The binder covers a helical surface of a hemerythrin domain-containing protein from Pseudomonadota, where acidic side chains surround a patch of valines, leucine and tryptophan.

Target: MPSTTTIASTSRKSTTRRTTTARAKSPDAVSLLRADHKLVAGLFEQFEKSRSVAKKKQLVAQICLELTVHAQVEEEIFYPEVQAALKDKELVPEARVEHQSIKDLIAAVEGVEPGGDDYDAKVKVMSEWVKHHVKEEQNEMFPKAKKAGLDMADLGQRIQQRKDELMAQEQARH

Starting binder: MSDFESREEARIRIAILERSKRKLARLARKATKNVSPREREALLEVFRPQPDKVLRQIPEIEREIRRQ

Modelled complex:
């Protein structure tokens, strides 16, 4: 029985990588989170270009999965460290409130079949809110977190590991 | 976290929620300007502020809600 072949061979690179893997291939926390933001933005863009109801449904399912996992690793790992480092009374709580609004939008969209202007409008509202939230993180939170001296390599490793766990959990639920 | 600190955290989160929802409403109106006002309000009903969900982010408040 072939398991998925994706991982067994790729672990070969880790044997020579003590000098390169930790620094070159292990992105810091902000780089990982920015990559998530870019991925989701691209998925929203594909949604806007699509005329296929089936493709739209598939894209929204992927968007919602990516957003859910991204928000969870931020809430479990990144936000607590930022809160502690910045002593900020409002920046992290604001981000958490915005996460709840994103979760509410996800629930609203997932409960409705695609195929009409109302559905497309809901997805458009979600995309604009996500853009707003991402902009606040990238322009305000991330620079302050880096300036505060958080260990972004360590946080990146913890975030990546947790993200892998959450994605594996979603696959097992099939 | 003391009861006073829990109530103050709740007030801060509610204020943030109200501010964020006003911003969301402005963005939504721009994104749906070709949809009738009635249809827009119906779409926005799902995005209406839900203070209970935000308050449940505070453990002391969540335990109180579950008792009811």
């Amino acid at each position: 029985m072939p398991s998925t072949t994706t991982i067994a061979s790729t672990s070969r690179k880790s044997t020579t990588r003590r000098t390169t893997t930790a620094r070159a291939k292990s992105p810091d926390a902000v780089s990982l989170l920015r990559a998530d933001h870019k991925l989701v933005a691209g998925l929203f863009e594909q949604f806007e270009k699509s005329r296929s109801v089936a493709k739209k449904k598939q894209l929204v399912a992927q968007i919602c999965l990516e957003l859910t996992v991204h928000a969870q690793v931020e809430e479990e790992i990144f936000y607590p460290e930022v809160q502690a480092a910045l002593k900020d009374k409002e920046l992290v709580p604001e981000a958490r409130v915005e996460h709840q609004s994103i979760k509410d939008l996800i629930a609203a969209v997932e409960g409705v079949e695609p195929g009409g202007d109302d559905y497309d409008a809901k997805v458009k509202v979600m995309s604009e809110w996500v853009k707003h939230h991402v902009k606040e993180e990238q322009n305000e939170m991330f620079p302050k977190a880096k300036k505060a001296g958080l260990d972004m390599a360590d946080l990146g490793q913890r975030i990546q590991q947790r993200k892998d766990e959450l994605m594996a959990q979603e696959q097992a639920r099939h | 976290m003391s009861d006073f600190e829990s109530r103050e955290e709740a007030r801060i989160r509610i204020a943030i929620l109200e501010r964020s929802k006003r911003k969301l409403a402005r963005l939504a109106r721009k994104a749906t300007k070709n949809v009738s006002p009635r249809e827009r309000e119906a779409l926005l009903e799902v995005f209406r502020p839900q203070p209970d969900k935000v308050l449940r982010q505070i453990p002391e408040i969540e335990r109180e809600i579950r008792r009811q």

Every structure here is a prediction, and every binding outcome is computed from those structures, not measured.

The binder makes contact through two helices, the first including positions 12 to 31 and the second 42 to 54. Residues numbered up to 68 below are the binder's, and all higher numbers are the target's. Each design is made from the best design so far and compared with it.

## Design 1

The binder's Arg19 forms a salt bridge with the target's Glu90. What does R19Y do?

Result: Computed binding goes down, and the model cannot place the binder reliably. Tyrosine has no positive charge to offer the glutamate, which probably matters.

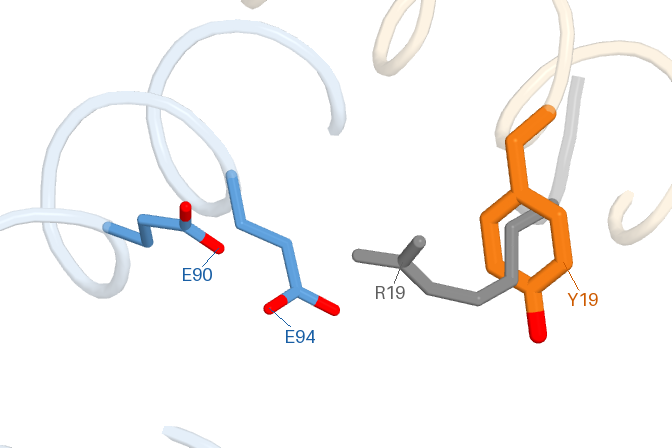
R19Y near Glu90 and Glu94, with the old side chain gray, the new one orange and target residues blue. These views use one predicted model apiece and draw its polar contacts as dashes; the text goes by what most predictions agree on, which may be fewer bonds.

## Design 2

Leu43 rests against the target's Ala121 and Lys122. How does L43K fare?

Result: It is predicted to be harmless, but is not kept. The binder shifts, bringing Lys43 against Lys124 and Val125. New salt bridges, Lys23 to Glu98 and Glu45 to Lys122, may offset nonpolar contacts lost elsewhere.

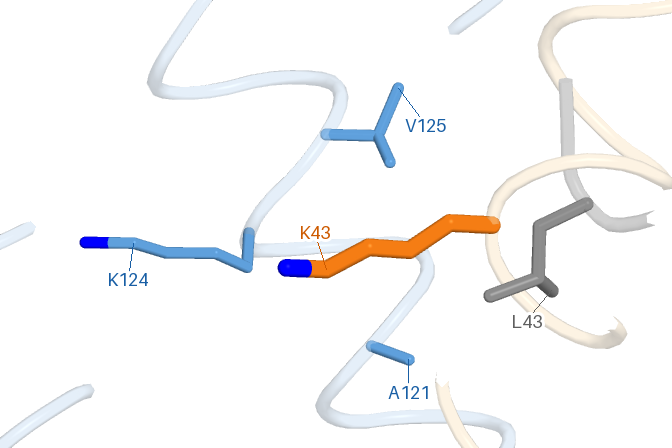
L43K with Ala121, Lys124 and Val125, the old binder laid onto the new pose.

## Design 3

Leu24 contacts the target's Trp129, Ala28 meets Val125, and Phe47 lies against Leu105 and Val125. What follows from L24S/A28S/F47L?

Result: The design is predicted to bind more weakly, with no dependable placement. Less nonpolar cover for this patch is a plausible cause, though no single mutation can be blamed.

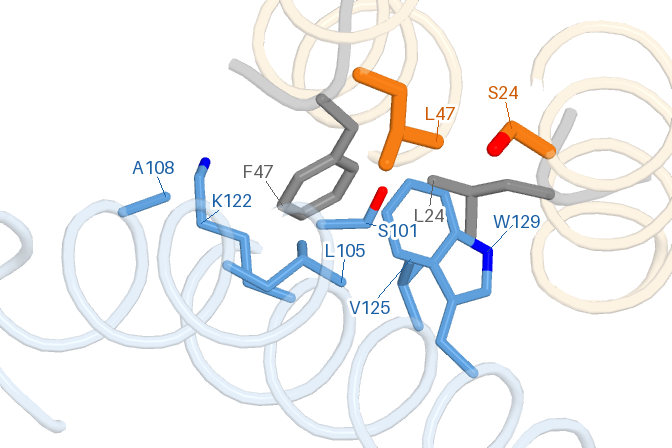
F47L and L24S with Leu105, Val125 and Trp129.

## Design 4

Leu17 only grazes the target's Val97. Does L17W make a difference?

Result: Computed binding holds steady, and leucine stays. Tryptophan makes fuller contact with Val97, but apparently adds little by doing so.

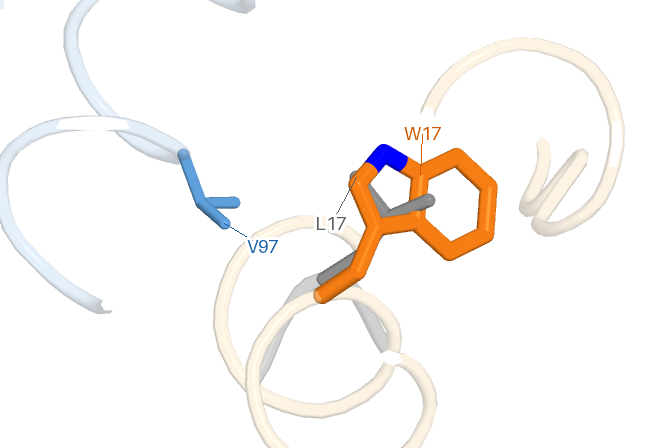
L17W beside Val97.

## Design 5

Lys23 lies along the target's Trp129, Val46 touches Ala108, and Lys53 pairs with Asp104. What about K23S/V46A/K53Y?

Result: The combination is predicted to impair binding, and the binder's position becomes uncertain. Removing two positive charges from beside an acidic surface may contribute.

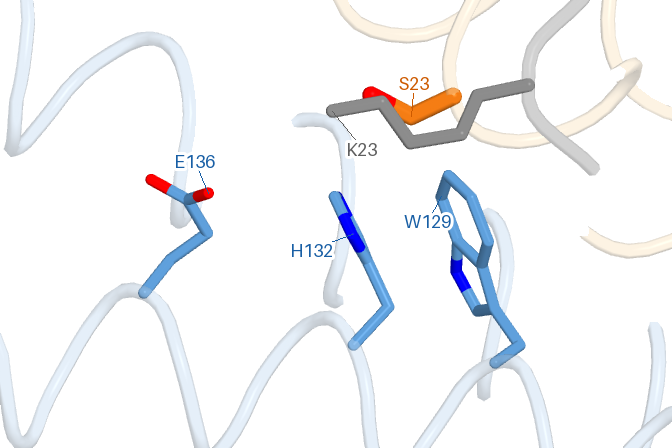
K23S with Trp129, His132 and Glu136.

## Design 6

Ile12 brushes the target's Lys89, Leu24 meets Trp129, and Lys53 bridges to Asp104. How does I12L/L24A/K53L compare?

Result: Computed binding goes down, and no convincing complex emerges. Either the shorter side chain at 24 or the lost charge at 53 could be responsible.

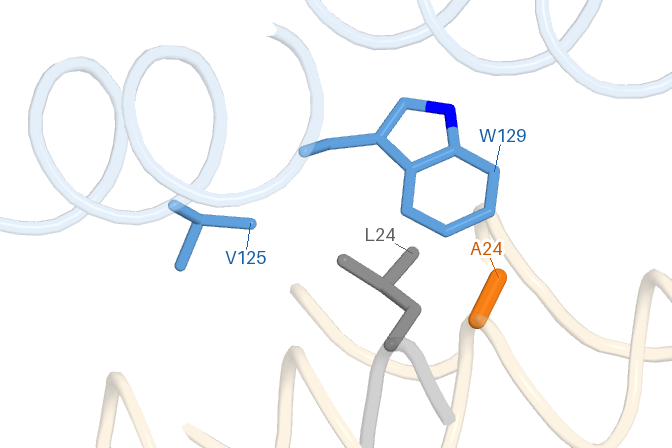
L24A with Val125 and Trp129.

## Design 7

What happens with L24V alone, at the leucine that contacts the target's Trp129?

Result: This mutation is predicted to be harmful, leaving the binding arrangement unresolved. Valine is also nonpolar, so its shorter reach or its poorer fit in a helix is the likely problem.

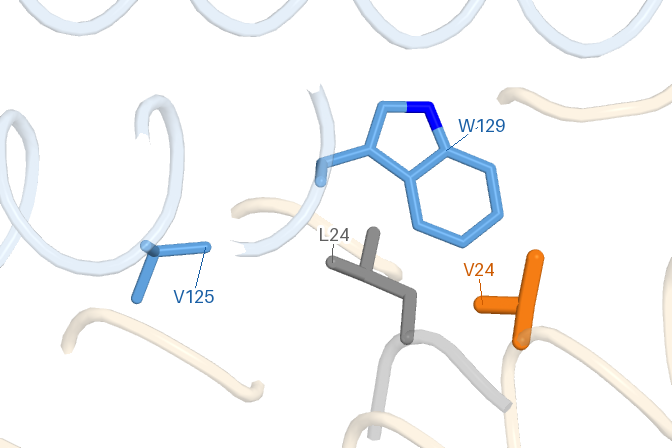
L24V with Val125 and Trp129.

## Design 8

Leu24 sits against the target's Trp129, Val46 against Ala108, and Val54 against Val97 and Gln100. What does L24F/V46I/V54Y bring?

Result: Computed binding is about the same, so the starting binder remains the best design so far. Phe24 spans Leu105, Val125 and Trp129, while Ile46 makes only glancing contact and Tyr54 none that lasts. Gains and losses may cancel.

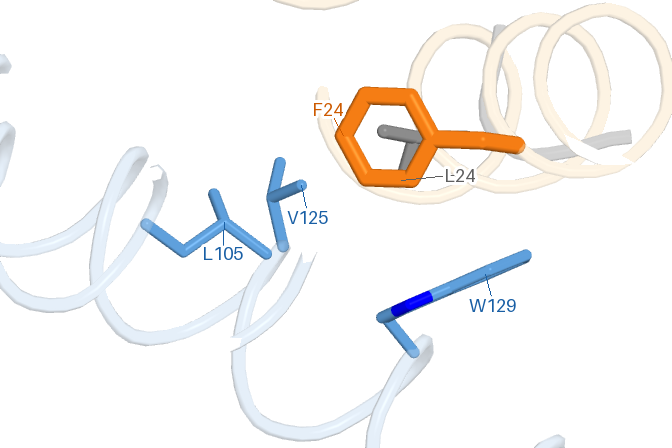
L24F with Leu105, Val125 and Trp129.

## Design 9

Ile16 nestles against the target's Pro93, Glu94 and Val97. What is the effect of I16Q?

Result: It is predicted to impair binding, and the model finds no trustworthy fit. Polar glutamine probably suits the proline and valine less well.

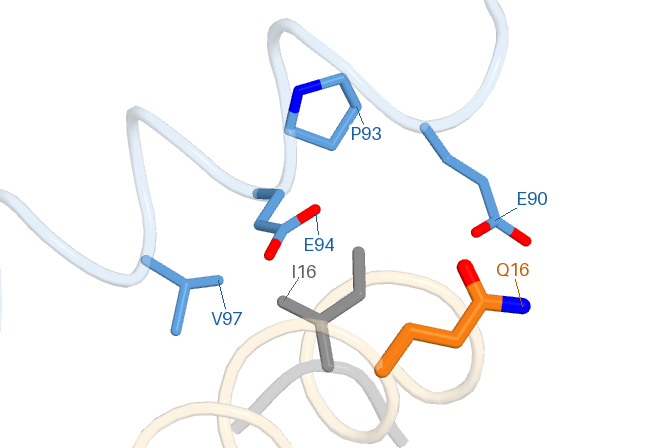
I16Q with Glu90, Pro93, Glu94 and Val97, the variant laid onto the earlier design's pose.

## Design 10

Ala31 makes only faint contact with the target's Lys124. What does A31V do?

Result: Computed binding goes up sharply, making this the best design so far. Val31 rests against Glu128 and the binder shifts. Ile12 reaches Glu90, Lys23 pairs with Glu98, and Leu43 trades Lys122 for Lys124, while Ala28 leaves Val125 and Phe47 leaves Leu105. Val46 now sits among Ala121, Lys122 and Val125. The added bulk may favor a better seating of both helices.

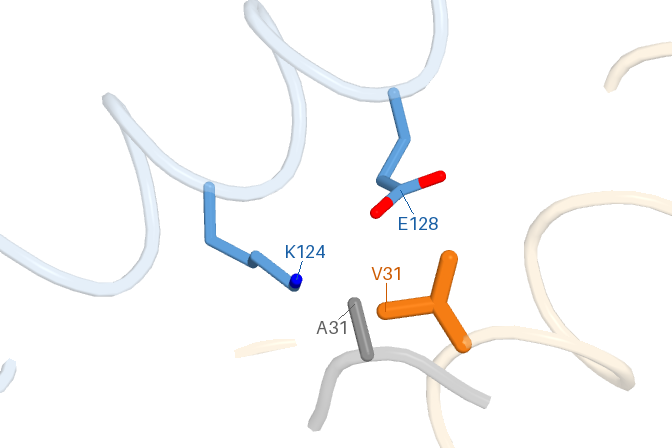
A31V with Lys124 and Glu128.

## Design 11

With Val31 in place, Leu17 contacts the target's Val97, Val46 meets Ala121, Lys122 and Val125, and Lys53 lies against Asp104. How does L17M/V46W/K53N fare?

Result: The design is predicted to bind far more weakly. The binder moves, Trp46 lands on Leu105, Ala108 and Lys122, and Met17 and Asn53 contribute little contact. Lys23 loses Glu98, and Glu39 approaches the like-charged Asp117. Crowding by tryptophan is one possible cause.

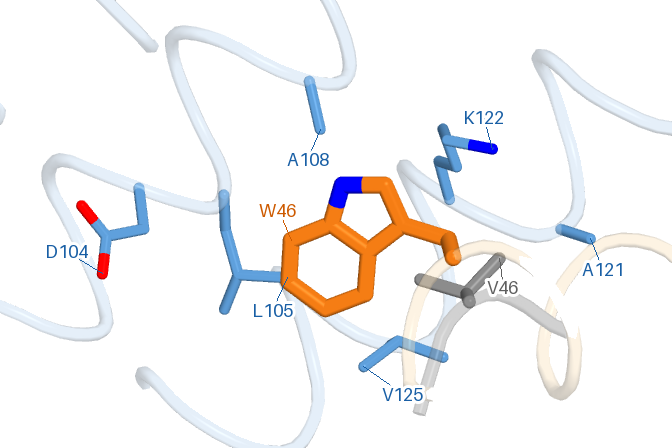
V46W with Leu105, Ala108, Ala121, Lys122 and Val125.

## Design 12

Val46 fits among the target's Ala121, Lys122 and Val125. What about V46I alone?

Result: Computed binding goes down steeply. Ile46 ends up against Ala108, and the shifted binder loses the Lys23 bridge to Glu98. The site seems too tight for an extra carbon. Design 8 tolerates this mutation, but among other changes and before Val31 reseats the binder.

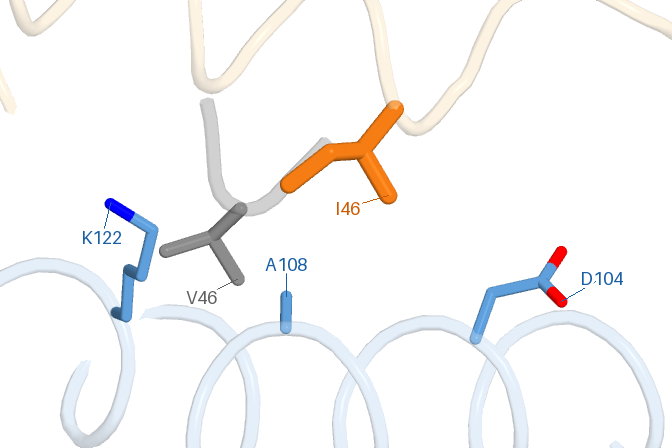
V46I with Asp104, Ala108 and Lys122, the old binder laid onto the new pose.

## Design 13

Ile16 covers the target's Glu90, Pro93, Glu94 and Val97, Arg19 bridges to Glu90 and Glu94, and Leu27 touches Glu128 and Trp129. What follows from I16L/R19S/L27A?

Result: Together they are predicted to be very harmful. In a shifted complex, Leu16 keeps only Glu90 and Pro93, Ser19 hydrogen-bonds to Glu94, and Ala27 meets Trp129 and His132. Lost salt bridges and thinner packing may both count.

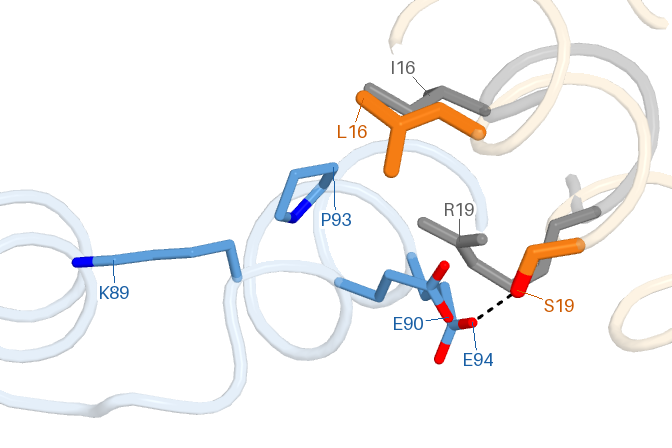
I16L and R19S with Glu90, Pro93 and Glu94, the old binder laid onto the new pose.

## Design 14

How does V46A affect the contact with the target's Ala121, Lys122 and Val125?

Result: It is predicted to be harmless, though valine is retained. Alanine keeps all three neighbors, suggesting that one methyl group is enough.

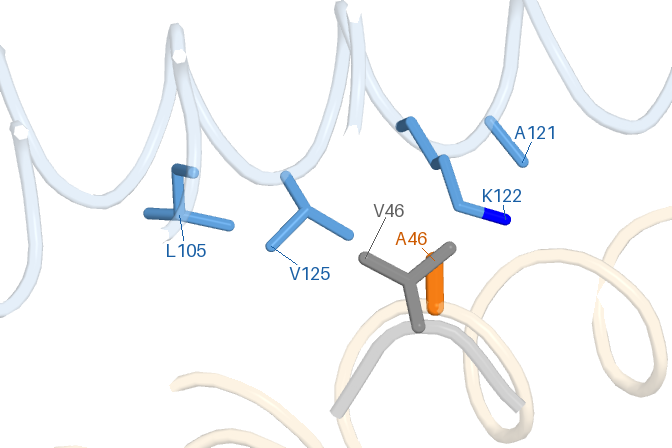
V46A with Leu105, Ala121, Lys122 and Val125.

## Design 15

Lys53 lies against the target's Asp104. What does K53A change?

Result: Computed binding goes down. Alanine hardly reaches the aspartate, so lysine's length, its charge or both appear useful.

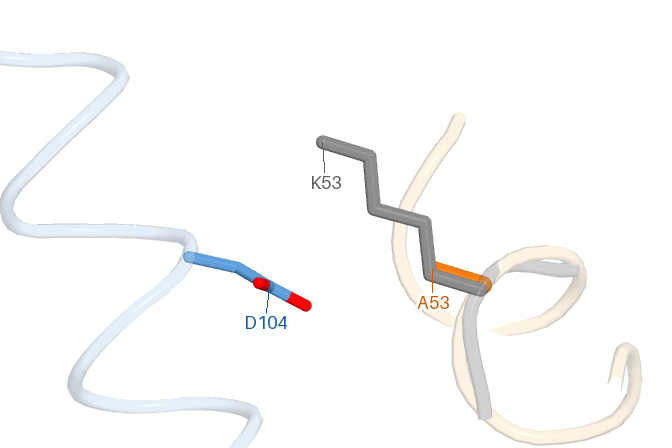
K53A beside Asp104.

## Design 16

V46G removes the side chain that meets the target's Ala121, Lys122 and Val125. With what effect?

Result: It is predicted to impair binding severely. The binder slides, Gly46 only skims Asp104, Leu43 leaves Ala121 and Lys124, and Lys23 loses Glu98. Unlike alanine, glycine offers nothing to fill the site and may loosen the helix.

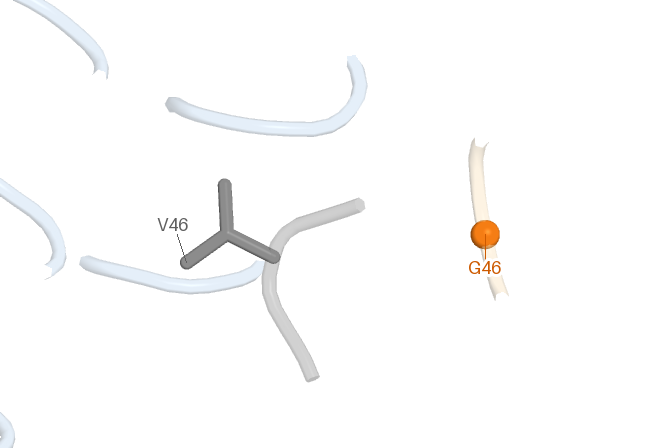
V46G, the old binder laid onto the new pose, with no target residue close enough to draw.

## Design 17

Ala15 has no lasting target contact, Ala42 brushes Asp117, Asp118 and Ala121, and Gln50 rests on Leu105. How does A15V/A42R/Q50L compare?

Result: The design is predicted to bind more tightly and becomes the best design so far. Arg42 forms salt bridges with both aspartates, Leu50 gives Leu105 a nonpolar partner, and Val15 stays clear of the target. Lys23 also gains a bridge to Glu136. Better charge pairing and packing are plausible reasons, but their shares are unknown.

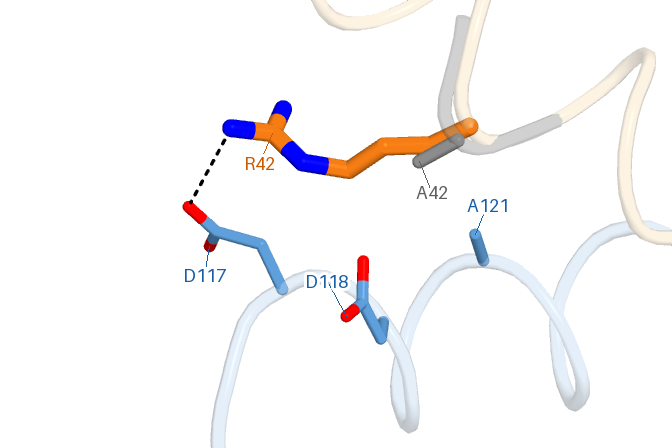
A42R with Asp117, Asp118 and Ala121.

## Design 18

Ser20 lightly touches the target's Val97, Glu98 and Trp129, Leu50 meets Leu105, and Lys53 contacts Asp104. What does S20E/L50F/K53E do?

Result: Computed binding goes down a long way, and the mutations are dropped. Glu20 sits close to Glu94 and Glu98, and Glu53 close to Asp104, so repulsion is a likely cause. Phe50 contacts Asp104 and Leu105, with its own effect unknown.

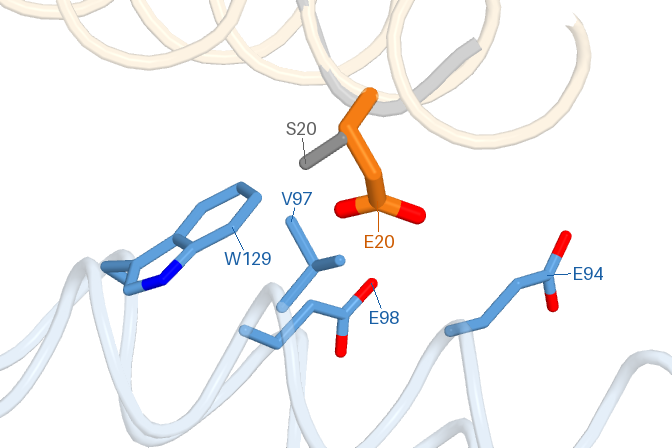
S20E with Glu94, Val97, Glu98 and Trp129.

## What the target wants

The best overall is design 17, which carries A15V/A31V/A42R/Q50L. It is predicted to bind far more tightly than the start, with a confidently modelled interface.

Final binder: MSDFESREEARIRIVILERSKRKLARLARKVTKNVSPRERERLLEVFRPLPDKVLRQIPEIEREIRRQ

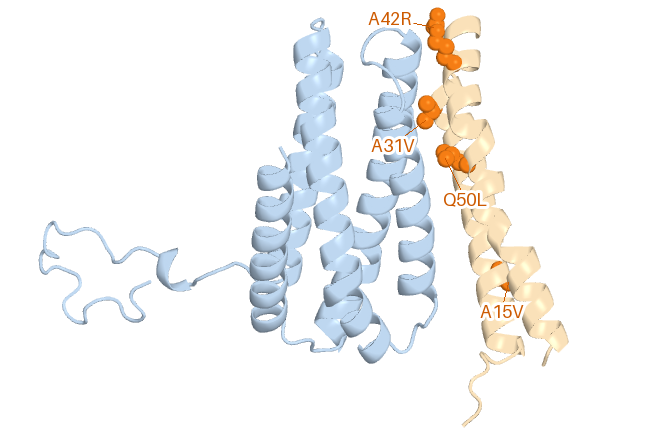
The whole final complex, with the target pale blue, the binder pale orange and side chains that differ from the start as orange spheres.

The predictions favor nonpolar side chains along the middle of the interface: Ile16 against the target's Pro93, Leu24 and Leu27 against Trp129, Phe47 against Val125, and Leu50 against Leu105. Size matters. Position 24 appears to need leucine's reach or more, position 31 does much better with valine than alanine beside Glu128, and position 46 then accepts valine or alanine.

Around these they favor positive charges: Arg19 toward the target's Glu90 and Glu94, Lys23 toward Glu94, Glu98 and Glu136, Arg42 toward Asp117 and Asp118, and Lys53 toward Asp104. Single mutations support only positions 19 and 53 among these.

The predictions argue against glutamine at 16, tyrosine at 19, valine at 24, alanine at 53, and glycine or anything larger than valine at 46 once Val31 is present. On the evidence of combined mutations, acidic side chains at 20 and 53 are also best avoided.